The target was an HTH arsR-type domain-containing protein.

Target sequence: MLFNHQRITIISVRRPKYKNINQELQFFGTSLGLFNLRDKDKSCFRVFIELLKSAKLKRPVSSDELAYKLNLSRGTVIHHINKLMESGIVINEGRKYMLRVENLKELIEEIENDLKSTCENLKKVANEIDQSLGL

Starting nanobody (VHH) sequence, numbered consecutively along the chain: QVQLVESGGGLVQPGGSLRLSCAASGFTVSNHEMTWVRQAPGKGPEWIAVIFRRGRISRTDSTKGRFTISRDNAKNTLYLQMTSLKPEDTALYYCAKLRGILFGGGFVYRGPGTQVTVSS

Nothing was measured experimentally; all structures and effects on binding were predicted by a model.

The first design mutated binder Arg99 to Pro in CDR3, and given this mutation the model expected diminished binding. Neither the variant nor the starting design, which served as the baseline, could be placed reliably on the target, so no contact explained the result. Proline restricts the backbone and lacks an amide hydrogen, which may have suited the loop poorly.

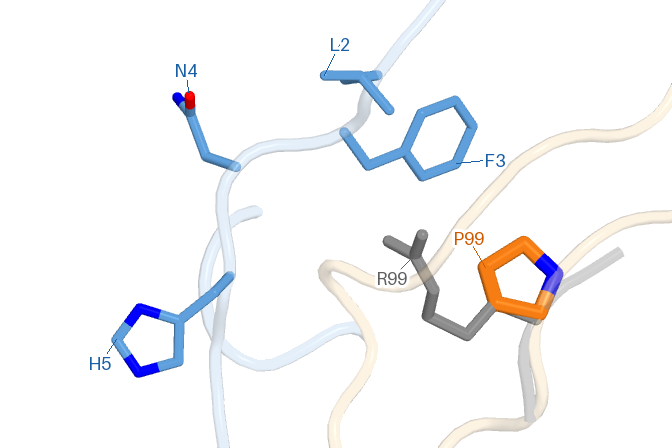
Binder Arg99 to Pro, with the old side chain in gray, the new one in orange, and target Leu2, Phe3, Asn4 and His5 in blue. In every panel, a dashed line is a polar contact in that particular model; some don't hold up in repeat predictions, and the text doesn't count them.

Mutating binder Arg53 to Lys in CDR2 was likely a setback. Lysine keeps the positive charge but offers fewer hydrogen-bond donors than arginine. With the binding mode still uncertain, this difference could not be tied to any target residue, and Arg53 was retained.

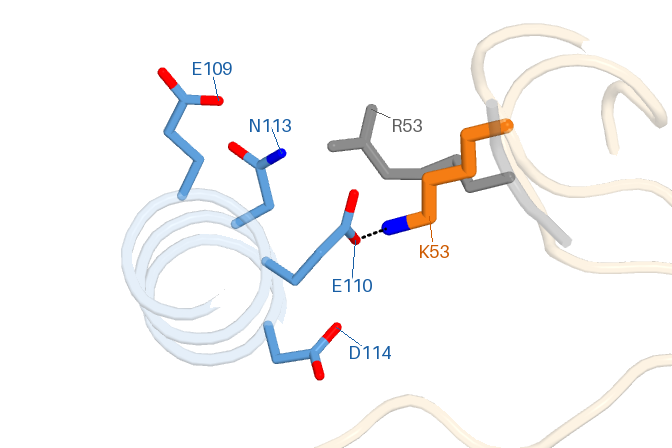
Binder Arg53 to Lys, with target Glu109, Glu110, Asn113 and Asp114.

Predicted binding after mutation of binder Ile101 to Ala in CDR3 was about the same. Neither version had a well-defined position on the target, so the result said little about what isoleucine might contribute within a formed interface. The baseline was unchanged.

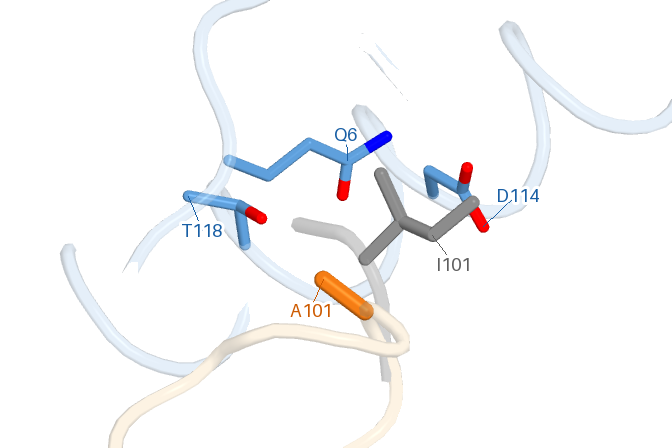
Binder Ile101 to Ala, with the old binder laid onto the new pose beside target Gln6, Asp114 and Thr118.

According to the prediction, the variant with binder Gly104 mutated to Asn bound the target worse than the baseline. This part of CDR3 may have needed the backbone freedom of glycine, although there was no dependable model of the complex against which to check that idea.

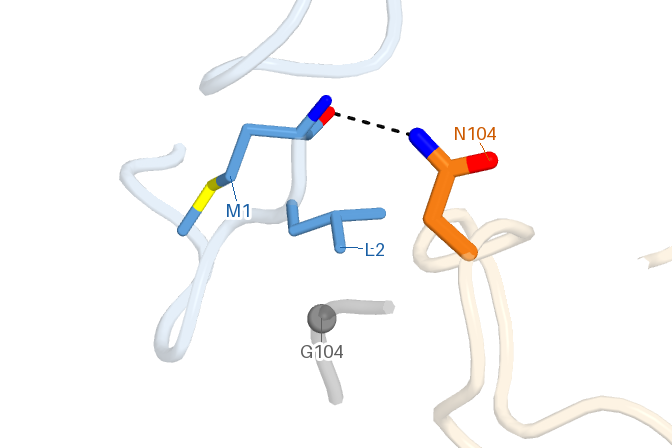
Binder Gly104 to Asn, with the old binder laid onto the new pose beside target Met1 and Leu2.

Given binder Gly106 to Tyr, also in CDR3, the model expected reduced binding. The placement again remained unresolved, leaving crowding by the ring or loss of loop flexibility as conjectures. The starting sequence remained the baseline.

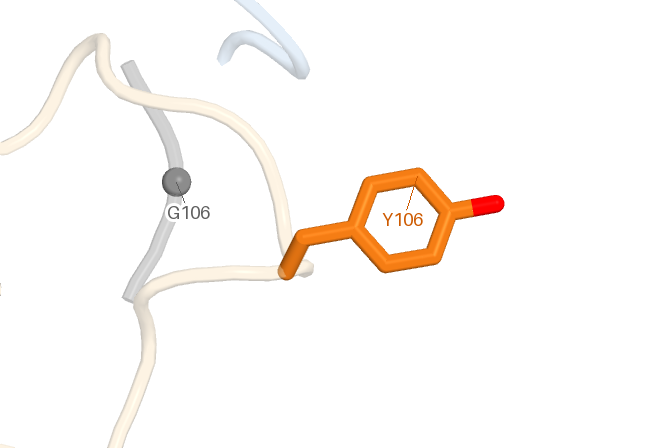
Binder Gly106 to Tyr, with the old binder laid onto the new pose and no target residue near enough to be drawn.

Mutating binder Glu33 to Asp in CDR1 was likely an improvement. The nanobody could now be positioned with confidence, and Asp33 formed a salt bridge with target Arg100. Since both residues are acidic, the benefit presumably came from geometry: aspartate is shorter by a methylene group and may have held its carboxylate at a better distance from the arginine. This design became the baseline.

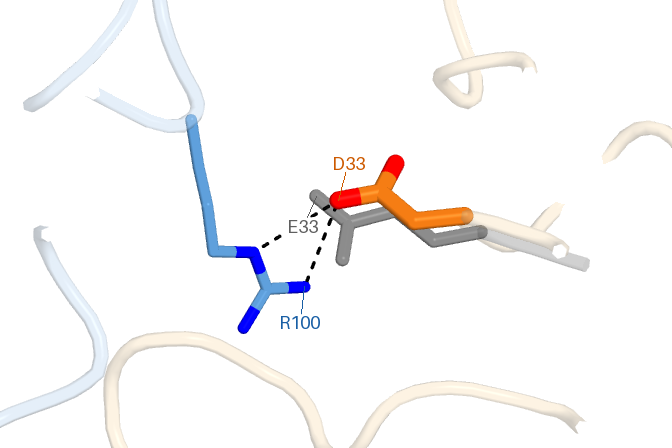
Binder Glu33 to Asp, with target Arg100.

The next design combined binder Arg59 to Val in CDR2 with Phe103 to Tyr in CDR3, and its predicted binding was stronger. Arg59 had only grazed target Glu93, and Val59 made no persistent contact. Phe103 had rested against target Asp114 and Thr118, whereas Tyr103 kept the packing on Asp114 and formed hydrogen bonds to that residue's backbone and to Thr118. Elsewhere, binder Arg56 lost its salt bridge with target Glu102. The tyrosine hydroxyl offered a plausible explanation, adding polar contacts to a ring already at the interface, but the mutations were not separated. Both were carried forward.

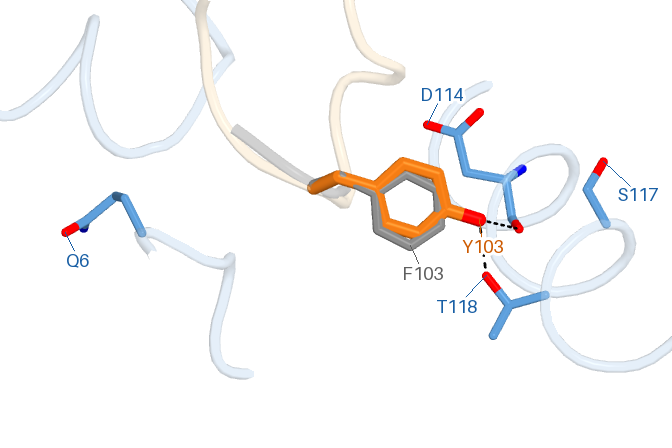
Binder Phe103 to Tyr, with target Gln6, Asp114, Ser117 and Thr118.

A variant carrying binder Arg54 to Lys in CDR2 and Gly100 to Glu in CDR3 was predicted to bind worse than the baseline. Arg54 had lain against target Glu106 and Glu109 and formed salt bridges with Glu109 and Glu110. Lys54 kept only the packing on Glu106 and the bridge to Glu109. Gly100 had made marginal contact with target Arg100 and Asp114, while Glu100 pressed against Asp114, bringing like charges together. Binder Leu102 gained contact with target Gln6, but binder Tyr103 lost both its packing and its hydrogen bond with Asp114. Poorer coverage of the acidic helix by lysine, repulsion from the new glutamate, or both could have been responsible, and neither mutation was kept.

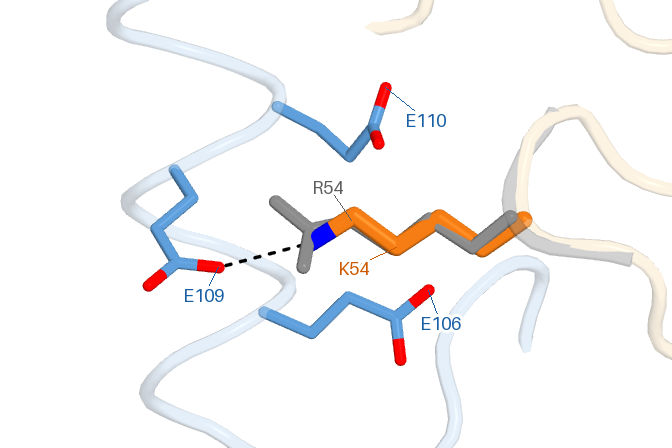
Binder Arg54 to Lys, with target Glu106, Glu109 and Glu110.

Given binder Phe52 to Ser in CDR2, the model expected greatly diminished binding. The phenyl ring had packed against target Ile91, Met98 and Arg100, and with serine the nanobody no longer had a reliable position. A small polar side chain probably could not cover the nonpolar surface presented by the strand residues Ile91 and Met98.

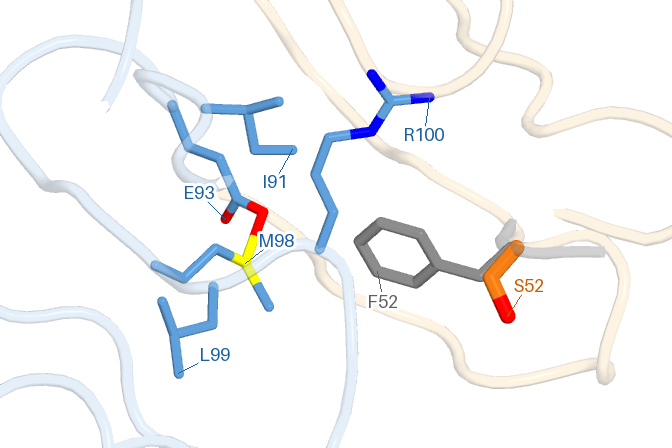
Binder Phe52 to Ser, with the variant laid onto the earlier pose beside target Ile91, Glu93, Met98, Leu99 and Arg100.

Mutating binder Asp33 to Tyr was likely a major setback. Aspartate had paired with target Arg100, whereas the tyrosine variant could not be docked with confidence. The mutation removed the complementary charge and added considerable bulk. Together with the earlier comparison against glutamate, this suggested that position 33 needed a side chain that was both short and acidic.

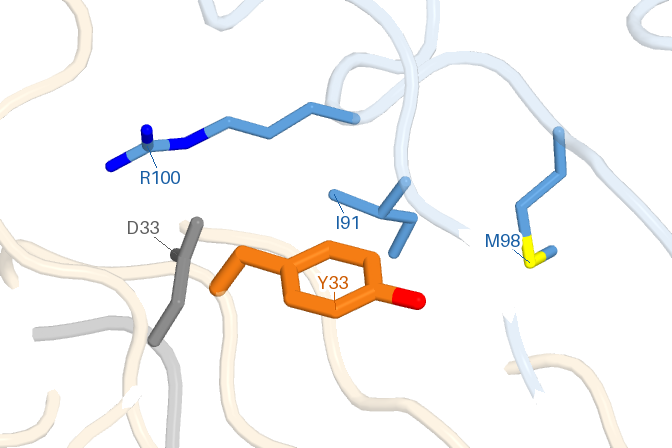
Binder Asp33 to Tyr, with target Ile91, Met98 and Arg100.

After binder Ile101 to Ala and Tyr103 to Phe were introduced together, computed binding was far weaker. Ile101 had packed against target Arg100, Leu107 and Glu110, with its backbone hydrogen-bonded to Asp114, while Tyr103 had bonded to target Asp114 and Thr118. The variant had no well-defined binding mode. Phe103 had been compatible with a defined complex earlier, which cast suspicion on the lost isoleucine packing, although this design did not isolate it. The neutral result for Ala101 in the starting sequence may simply have reflected the lack of a settled interface to disrupt.

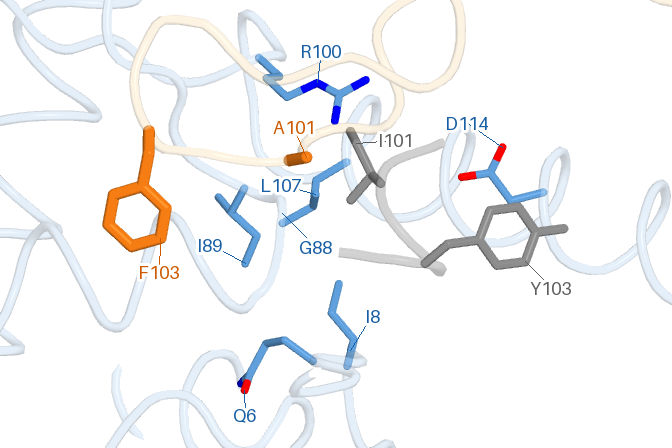
Binder Ile101 to Ala and Tyr103 to Phe, with the variant laid onto the earlier pose among target residues including Ile89, Arg100, Leu107 and Asp114.

According to the prediction, the variant with binder Ile101 to Arg and Leu102 to Arg bound far worse than the baseline. Alongside the contacts of Ile101, Leu102 had lain against target Asp114 and Leu115 and made its own backbone hydrogen bond to Asp114. With the arginines, no trustworthy placement remained. Although this target helix is rich in acidic residues, the loop also met its leucines, where charged side chains would probably have been costly to bury. The baseline stood.

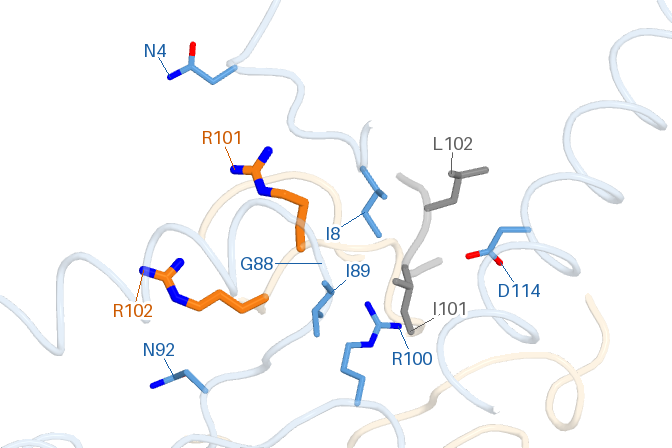
Binder Ile101 to Arg and Leu102 to Arg, with the variant laid onto the earlier pose among target residues including Ile8, Ile89, Arg100 and Asp114.

Given binder Phe52 to Tyr, the model expected sharply reduced binding. The mutation added only a hydroxyl to the ring that had sat against target Ile91, Met98 and Arg100, yet the complex could no longer be modelled confidently. The site may have offered that group neither room nor a hydrogen-bonding partner. Taken with the serine variant, this pointed to a closely fitted, nonpolar site, and Phe52 was retained.

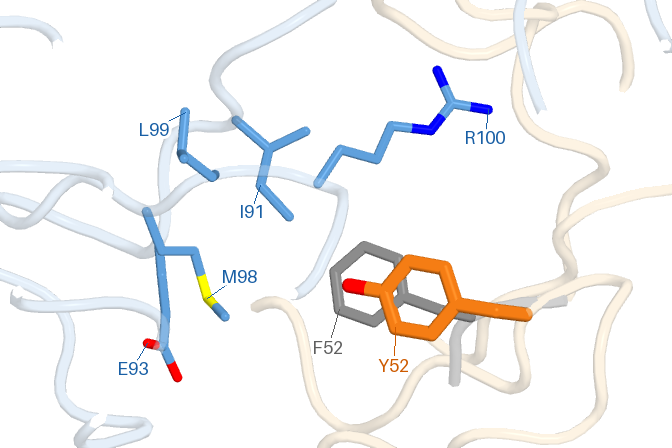
Binder Phe52 to Tyr, with target Ile91, Glu93, Met98, Leu99 and Arg100.

Mutating binder Val50 to Trp in CDR2 was likely an improvement. Valine had scarcely reached target Ile91 and Glu93, whereas tryptophan packed against Ile91 and Met98 and hydrogen-bonded to the backbone of Asn92. Binder Trp47 also gained packing on target Asn92, as did binder Ile101 on target Ile111, while binder Ser58 lost its contact with target Met98. The indole appeared to fill space that valine had left open, combining a broad nonpolar face with an NH group suited to an exposed strand backbone. This design became the baseline.

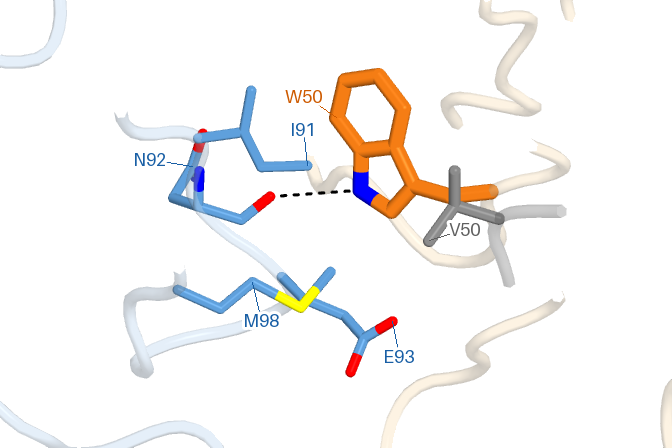
Binder Val50 to Trp, with target Ile91, Asn92, Glu93 and Met98.

After mutation of binder Leu98 to Gln and Val108 to Asp, both in CDR3, predicted binding was stronger. Gln98 lay against target Arg100 as leucine had, and position 108 made no lasting contact with the target in either form. The contacts therefore did not explain the gain, and it could not be assigned to either mutation alone. Both entered the baseline.

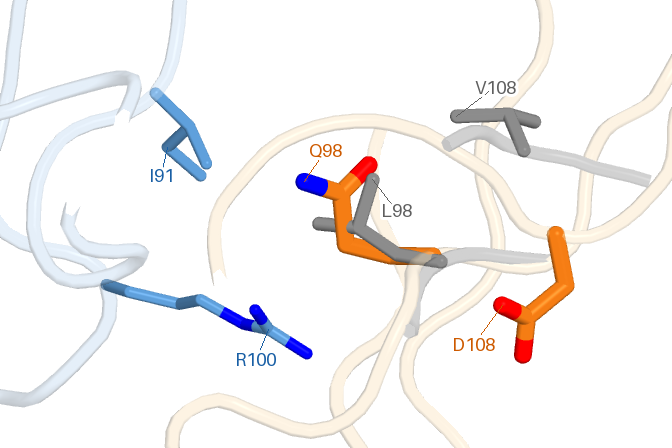
Binder Leu98 to Gln and Val108 to Asp, with target Ile91 and Arg100.

A variant combining binder Phe52 to Val with Val59 to Leu was predicted to bind far worse than the baseline. Phe52 had still packed against target Ile91, Met98 and Arg100, and Val59 by then had a backbone hydrogen bond to target Glu93. The variant could not be placed reliably. Leucine can in principle make the same backbone bond, so loss of the ring seemed the likelier cause, in keeping with the other mutations at position 52, though a contribution from Leu59 was not excluded. Neither mutation was adopted.

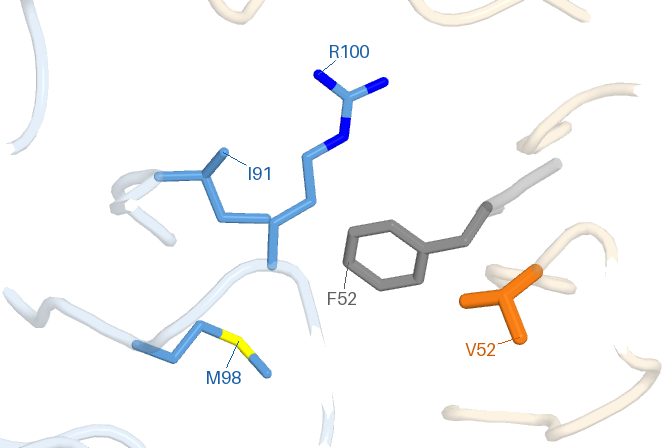
Binder Phe52 to Val, with target Ile91, Met98 and Arg100.

The best design overall carried Glu33 to Asp, Val50 to Trp, Arg59 to Val, Leu98 to Gln, Phe103 to Tyr and Val108 to Asp. It was predicted to bind far better than the starting nanobody, through a confidently modelled interface.

Final sequence: QVQLVESGGGLVQPGGSLRLSCAASGFTVSNHDMTWVRQAPGKGPEWIAWIFRRGRISVTDSTKGRFTISRDNAKNTLYLQMTSLKPEDTALYYCAKQRGILYGGGFDYRGPGTQVTVSS

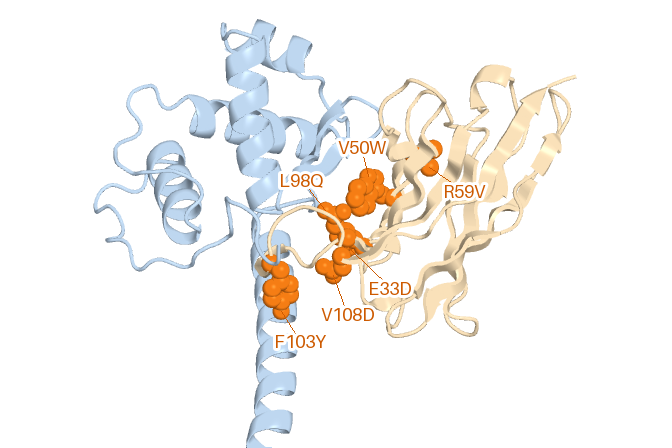
The whole final complex, with the target in pale blue, the binder in pale orange and the side chains that differ from the start as orange spheres.

Overall, the predictions favored a binder that engaged the target's strands, its acidic helix and the Arg100 between them. On the strands, target Ile91 and Met98 were best covered by tryptophan at binder position 50 and phenylalanine at 52, while target Arg100 was best paired with a short acidic residue at binder position 33. Along the helix, the favored design set binder Arg53 against target Glu110 and binder Arg54 against Glu109 and Glu110. It also placed hydrophobic Ile101 and Leu102 against target Leu107 and Leu115, with their backbones bonded to Asp114, and used Tyr103 to hydrogen-bond to target Asp114 and Thr118. Binder Val59, Gln98 and Asp108 belonged to favorable pairs of mutations, but their individual value remained uncertain.

In the binder, the predictions disfavored smaller or hydroxyl-bearing residues at 52, longer or bulkier ones at 33, and paired arginines at 101 and 102. They also argued against combining lysine at 54 with glutamate at 100, or alanine at 101 with phenylalanine at 103. On the more limited evidence of the starting sequence, they favored leaving Arg53, Arg99, Gly104 and Gly106 as they were.